# Tuning a helical minibinder against a YbjQ family protein

The starting design is a 68-residue minibinder that lays two helices against a YbjQ family protein from a Tissierellia bacterium.

Target sequence: MYLTKNPYDPKTHKSLGVIVETVIISSSFRADFDVFLKSFTQNTLREYEKMLEEAYPEVVARARAKAHYLGAEGIFNVSVGFETMYPGVVLIHFSGDAVGSL

Starting binder: SDPEDFDLQAAFTELAAEYQAAIEVLRNHPPGSDAAKAARATLKKVPQKARDITQRFLDSLFNKDVNQ

This is the structural model for those sequences.
Amino acid sequence: MYLTKNPYDPKTHKSLGVIVETVIISSSFRADFDVFLKSFTQNTLREYEKMLEEAYPEVVARARAKAHYLGAEGIFNVSVGFETMYPGVVLIHFSGDAVGSL
Amino acid sequence: SDPEDFDLQAAFTELAAEYQAAIEVLRNHPPGSDAAKAARATLKKVPQKARDITQRFLDSLFNKDVNQ
Repeated sequence: MYLTKNPYDPKTHKSLGVIVETVIISSSFRADFDVFLKSFTQNTLREYEKMLEEAYPEVVARARAKAHYLGAEGIFNVSVGFETMYPGVVLIHFSGDAVGSL
Repeated sequence: SDPEDFDLQAAFTELAAEYQAAIEVLRNHPPGSDAAKAARATLKKVPQKARDITQRFLDSLFNKDVNQ
């Protein structure tokens, strides 16, 4: 499944639907960066990095699976981001257009 | 070049050092001093800088994925 942040050309391609996928990460890890930086350790930072590295492939895999179900050749206009919902809860989101040939 | 060239740990280590230096300035200068005012301004920017670092890391994971 091809992925790009670029738009598709409507002369050669069409949208088969909008993809929106989310993965919620729950941990004791606080979103308060003041508390994080006061008690900063390399282990805490490595756990944060690992959490992101594990959640990112999951959200992309869900997006690819939905795009395959729609019969898409690729996902265009991709946006990947994160939000803090509550202390200790982070959401990673993926959005884009499932695209096929005309 | 290396598709994992954004170093989350280095970026957060630098931000932690900036945070700690600002705290030290506040300990060692009067509250109304120019140094104390600058240190408080630095501390106010820390949460957004941390969010920016996280977003750059997610962008680097995406770029690695696309280049494979």

Binder helix 1 rests on the target's helical surface around F36, L37 and L45. Helix 2 runs past target Y48, L52 and Y56 and reaches the strand carrying V80 and F82, while the tail lies near target L3.

All structures and outcomes here are computed, with binding judged from predicted interfaces rather than measurements. Mutations are always in the binder, and each variant is compared with the reference, the best design so far.

## 1. F12V and L61Y

Q: What happens with F12V in helix 1 and L61Y in helix 2?

A: Predicted affinity is far lower. In the reference, F12 nestles among target F33, F36, L45 and Y48, and L61 leans on target Y56. The variant cannot be placed reliably, so its contacts are unknown. Valine may underfill the hydrophobic patch, but either mutation could be responsible.

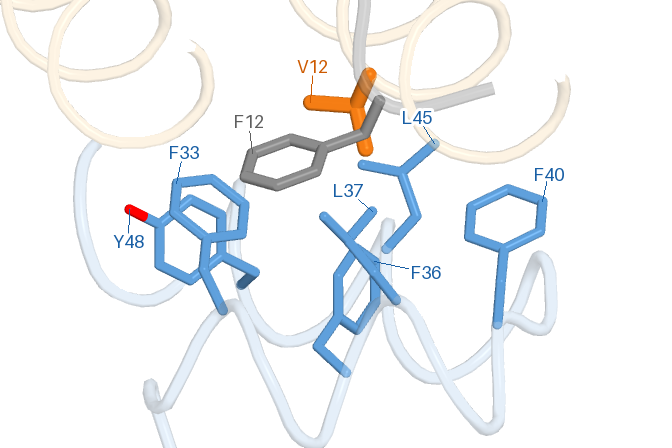
F12V near target F33, F36, L45 and Y48, with the old side chain gray, the new one orange and target residues blue. Throughout, dashed lines are the polar contacts of just the one model drawn; only those that persist from model to model count as bonds in the text.

## 2. L8S and F12Y

Q: How do L8S and F12Y, a helical turn apart, fare?

A: They lower predicted affinity. S8 hydrogen-bonds to target E49 but gives up leucine's packing on Y48 and E49. Y12 gains target F40 while losing F33 and Y48. Both add a hydroxyl, which may suit this oily surface poorly.

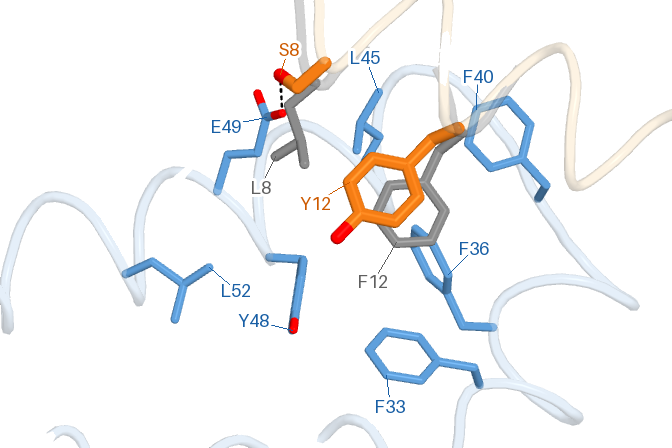
F12Y and L8S near target F36, F40, L45, Y48 and E49.

## 3. Q9R and P47V

Q: What about Q9R in helix 1 with P47V in helix 2?

A: Predicted affinity is higher, and this becomes the reference. R9 still lies against target L45 and replaces a hydrogen bond to E49 with a salt bridge, despite the target's positive R46 nearby. V47, like the proline, only grazes the target, though valine may make a more regular helix. Binder F12 also gains target L37 and F40, and binder Y19 bonds to D34. Either mutation could contribute.

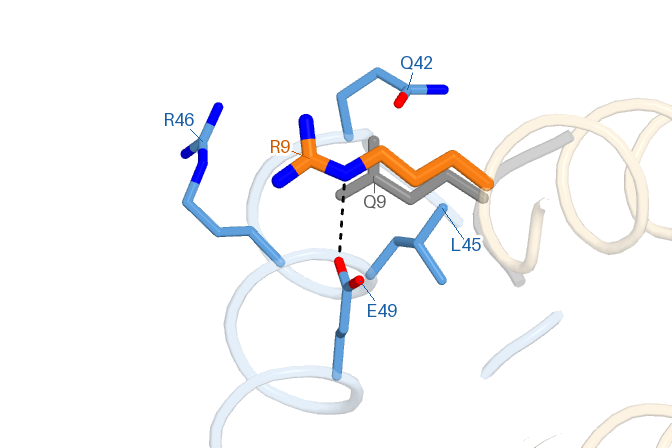
Q9R near target Q42, L45, R46 and E49.

## 4. F12W and L61Q

Q: What do F12W and L61Q do?

A: Predicted affinity ends up much lower. W12 touches the same target residues as phenylalanine, and Q61 still meets Y56. However, binder T13 loses target F40 and Q42, and binder Q20 loses its bond to the L37 backbone. The larger ring may nudge helix 1 out of place.

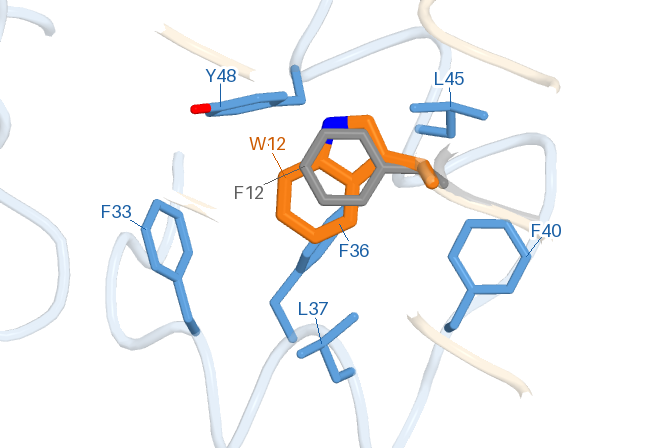
F12W among target F33, F36, L37, F40, L45 and Y48.

## 5. D59Q and F62Y

Q: How does helix 2 take D59Q and F62Y?

A: The variant has lower predicted affinity. D59's salt bridge with target K5 becomes a neutral hydrogen bond. Y62 bonds to the K5 backbone but loses phenylalanine's packing on target L3 and T4. The new polar contacts apparently do not make up the difference.

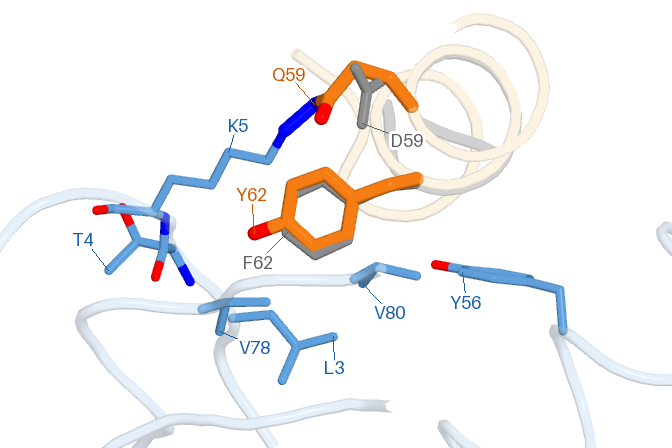
F62Y and D59Q near target L3, T4, K5, Y56 and V78.

## 6. Y19H and D59P

Q: What follows from Y19H and D59P?

A: Predicted affinity is far lower, and no dependable binding pose emerges. Y19 had bonded to target D34 and covered L37 and K38, while D59 paired with K5. Histidine has less reach, and proline, lacking a backbone NH, probably disrupts helix 2.

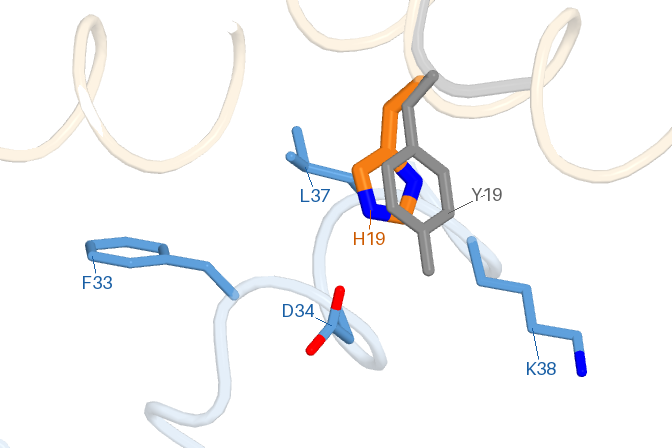
Y19H, laid onto the earlier design's pose, near target D34, L37 and K38.

## 7. Y19F and Q20M

Q: And the neighboring mutations Y19F and Q20M?

A: This pair lowers predicted affinity. F19 stays on target L37 and K38 but has no hydroxyl to offer D34. M20 loses glutamine's bond to the L37 backbone and finds no lasting partner. Hydrogen bonds seem to help secure this part of helix 1.

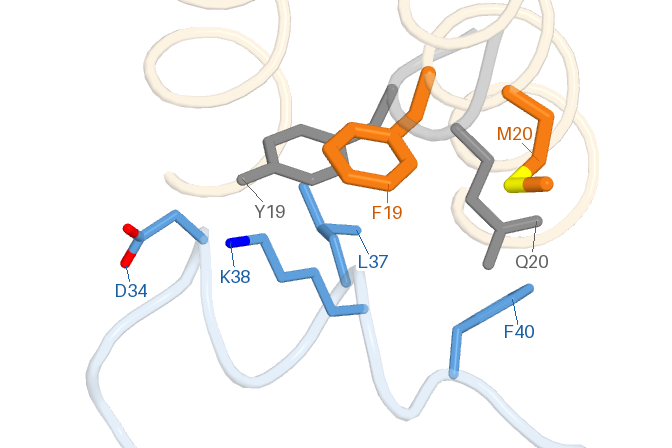
Y19F and Q20M near target D34, L37 and K38.

## 8. L15V and F62L

Q: What comes of L15V in helix 1 and F62L in helix 2?

A: Predicted affinity is higher, so both carry forward. V15 settles against target L37, which leucine only brushed. L62 leaves target L3 and T4, keeps K5, Y56 and V78, and adds S79 and V80. Binder L58 also reaches V80, suggesting a closer fit along the strand. Binder N63 now bonds to target K5, and losing the D59–K5 salt bridge proves tolerable.

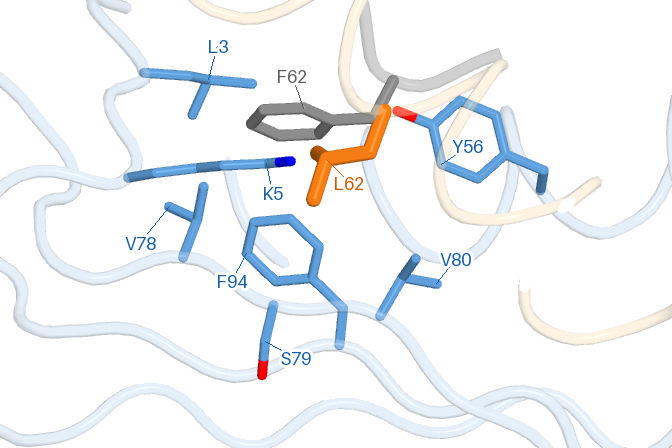
F62L near target K5, Y56, V78, S79 and V80.

## 9. R9Q and L61I

Q: How does R9Q fare alongside L61I?

A: Predicted affinity is lower. In this reference R9 hydrogen-bonds to target Q42, whereas glutamine keeps only the packing on L45. I61 adds target E53 to its Y56 contact, but binder L58 slips off V80. Arginine's longer reach may matter, though the two effects cannot be separated.

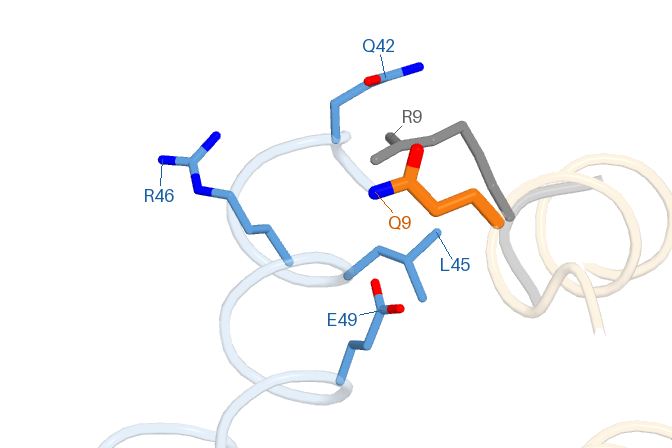
R9Q near target Q42, L45, R46 and E49.

## 10. T54Y and F57K

Q: What happens when helix 2 carries T54Y and F57K?

A: The result is much lower predicted affinity. Y54 adds target F33 but loses threonine's hydrogen bond to Y48. K57 forms a salt bridge with target E53 and loses the packing on E49. Binder L8 and R9 shed contacts too, so the bulky tyrosine or the missing phenyl ring may disturb how both helices sit.

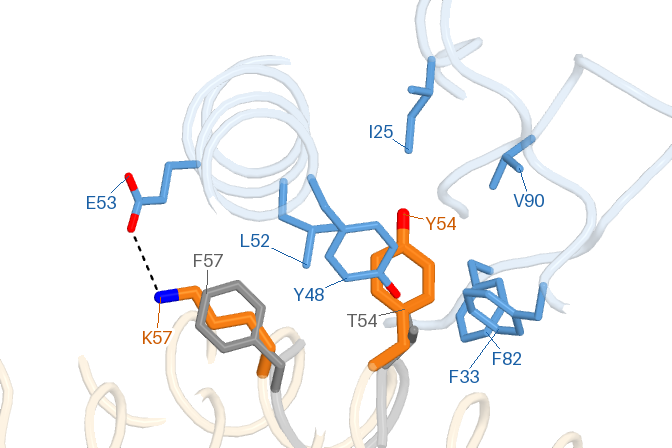
T54Y and F57K near target F33, Y48, L52, E53 and F82.

## 11. F12A and R51N

Q: What is the effect of F12A with R51N?

A: Predicted affinity is lower. Of phenylalanine's broad patch on the target, A12 retains only F40 and L45. N51 keeps target F82 but loses F33, a salt bridge with E83 and a hydrogen bond to T84. Alanine probably leaves hydrophobic surface uncovered, although both mutations remove contacts.

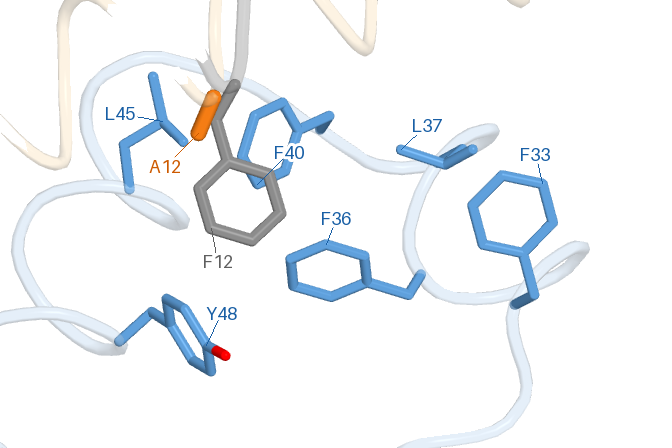
F12A among target F33, F36, L37, F40, L45 and Y48.

## 12. F12V and L58F

Q: How does F12V do when paired with L58F?

A: Predicted affinity comes out lower. V12 reaches only target F36 and L45. F58 leaves target G81 but extends to L52, Y56 and I92. Those additions may fail to offset the shrunken side chain at 12, so L58F's own effect remains uncertain.

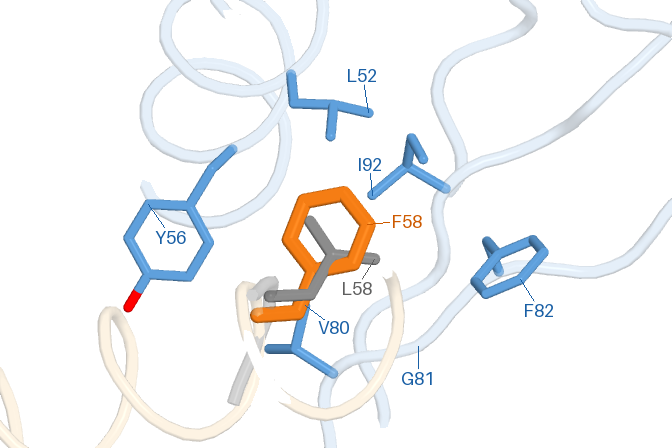
L58F near target L52, Y56, V80, F82 and I92.

## 13. L8F and F12L

Q: What if helix 1 takes L8F and F12L?

A: Predicted affinity is higher, making this the new reference. F8 trades target L45 for Y48 and L52 while keeping E49. L12 covers less than phenylalanine but holds target F36, L45 and Y48. Leucine may be just large enough here, with the ring at 8 supplying fresh packing, though neither is tested alone.

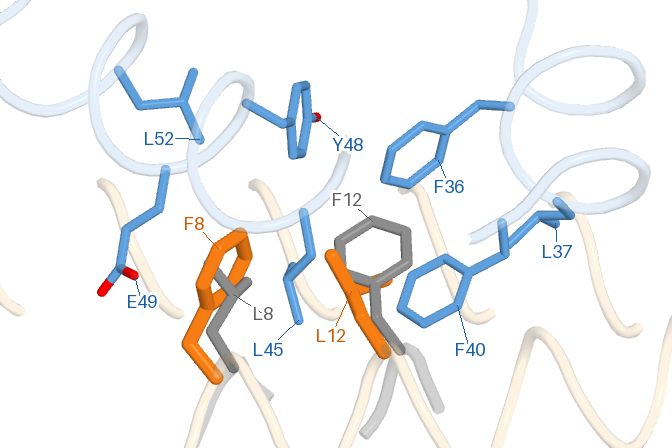
F12L and L8F near target F36, L45, Y48, E49 and L52.

## 14. R9Q and Y19T

Q: What about R9Q together with Y19T?

A: Predicted affinity is far lower. R9, paired with target E49 again in this reference, gives way to a neutral hydrogen bond. T19 touches only target L37, losing D34 and K38. Binder T13 and Q20 also lose hydrogen bonds, suggesting that helix 1 loosens along its length.

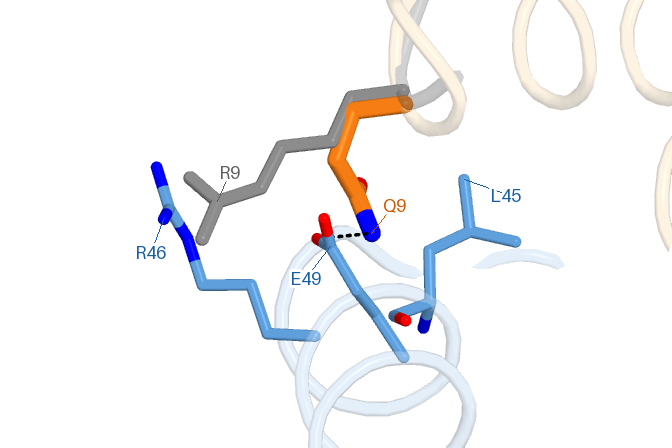
R9Q near target L45, R46 and E49.

## 15. R51V and L61R

Q: How do R51V and L61R, both in helix 2, fare?

A: Predicted affinity is essentially unchanged, and the reference stays. V51 meets target F33 and F82 just as arginine does here, suggesting that nonpolar contact is enough. R61 keeps target Y56 and adds a salt bridge with E53, without a net benefit for the pair.

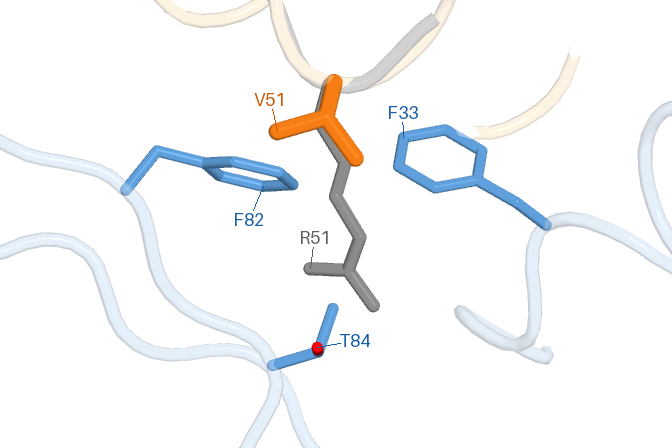
R51V near target F33, F82 and T84.

## 16. I23E and V66I

Q: What do I23E in helix 1 and V66I in the tail do?

A: They leave predicted affinity about level, and neither is kept. E23 forms a salt bridge with target K38, which isoleucine scarcely reached. I66 adds target K5 to L3 and T4, while binder L62 loses S79. At the interface's edges, water may compete away much of the gain.

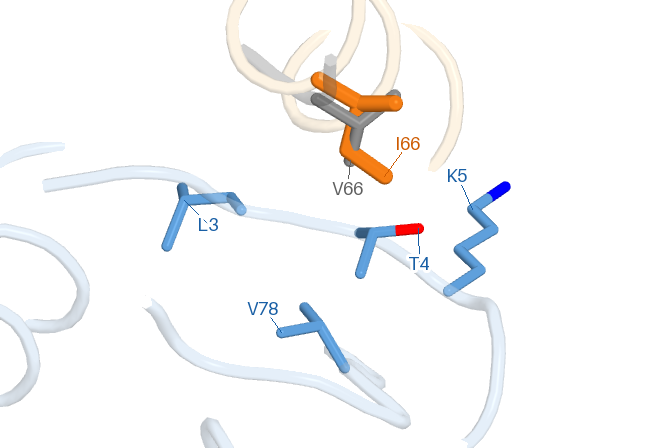
V66I near target L3, T4 and K5.

## 17. F8Y and R51Q

Q: What is the outcome of F8Y and R51Q?

A: Predicted affinity is much lower. Y8 hydrogen-bonds to target E49 but loses Y48 and L52. Q51 preserves the contacts with target F33 and F82. That makes position 8 the likelier cause, with the hydroxyl perhaps drawing the ring away from its hydrophobic seat.

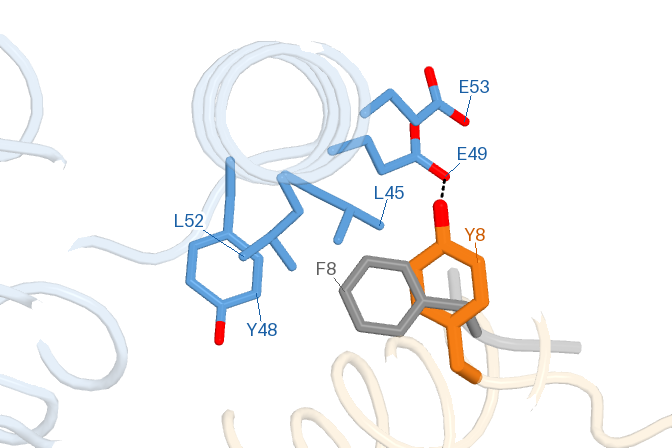
F8Y near target Y48, E49 and L52.

## 18. T13A and N67M

Q: How about T13A in helix 1 and N67M in the tail?

A: The pair gives lower predicted affinity. A13 still touches target F40 but cannot hydrogen-bond to Q42, and binder Y19 loses its bond to D34. M67 retains asparagine's packing on target Y2 and its backbone bond with L3, so the missing threonine hydroxyl is the more plausible explanation.

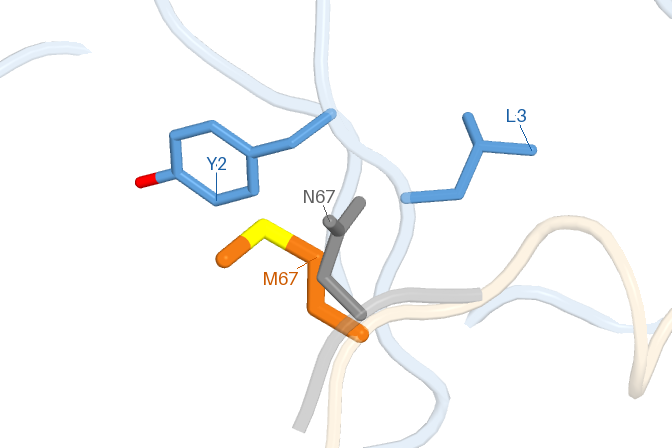
N67M near target Y2 and L3.

## 19. F8N and F57L

Q: What happens with F8N and F57L, one in each helix?

A: Predicted affinity is far lower. N8 has no persistent contact where phenylalanine covered target Y48, E49 and L52. L57 keeps target L52 but loses E49 and E53. The two rings share one stretch of target helix, and removing both probably leaves it poorly covered.

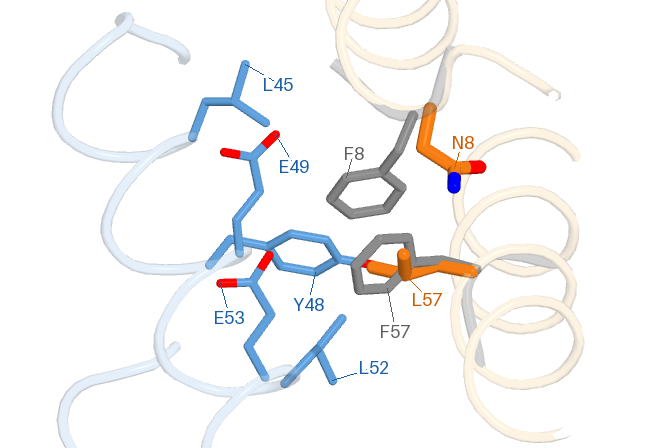
F57L and F8N near target Y48, E49, L52 and E53.

## The best design

Variant 13 is the overall best, carrying L8F, Q9R, F12L, L15V, P47V and F62L. Its predicted affinity is far higher than the starting design's, and its interface is modelled with confidence.

Final binder: SDPEDFDFRAALTEVAAEYQAAIEVLRNHPPGSDAAKAARATLKKVVQKARDITQRFLDSLLNKDVNQ

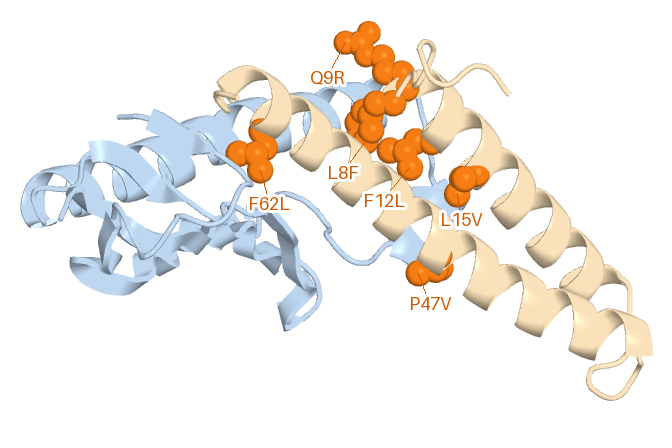
The final complex, with the target pale blue, the binder pale orange and side chains that differ from the start as orange spheres.

## What this target wants

Because mutations come in pairs, single-position preferences are inferences. The predictions favor a hydrophobic center: binder F8 and F57 over target L52 and its neighbors, leucine or phenylalanine at 12 against target F36, L45 and Y48, and leucines at 58 and 62 along the target strand. Valines at 15 and 47 accompany gains.

Around that center, they favor specific polar partners: binder R9 for target E49 or Q42, T13 for Q42, Y19 for D34, Q20 for the L37 backbone, and a compact T54 for Y48. Binder positions 23, 51, 61 and 66 tolerate some change, but added salt bridges at 23 and 61 bring no evident predicted gain.

The predictions argue against polar side chains at 8, very small or oversized ones at 12, tyrosine at 12, 54 or 62, giving up the ring at 57, and proline at 59 within helix 2.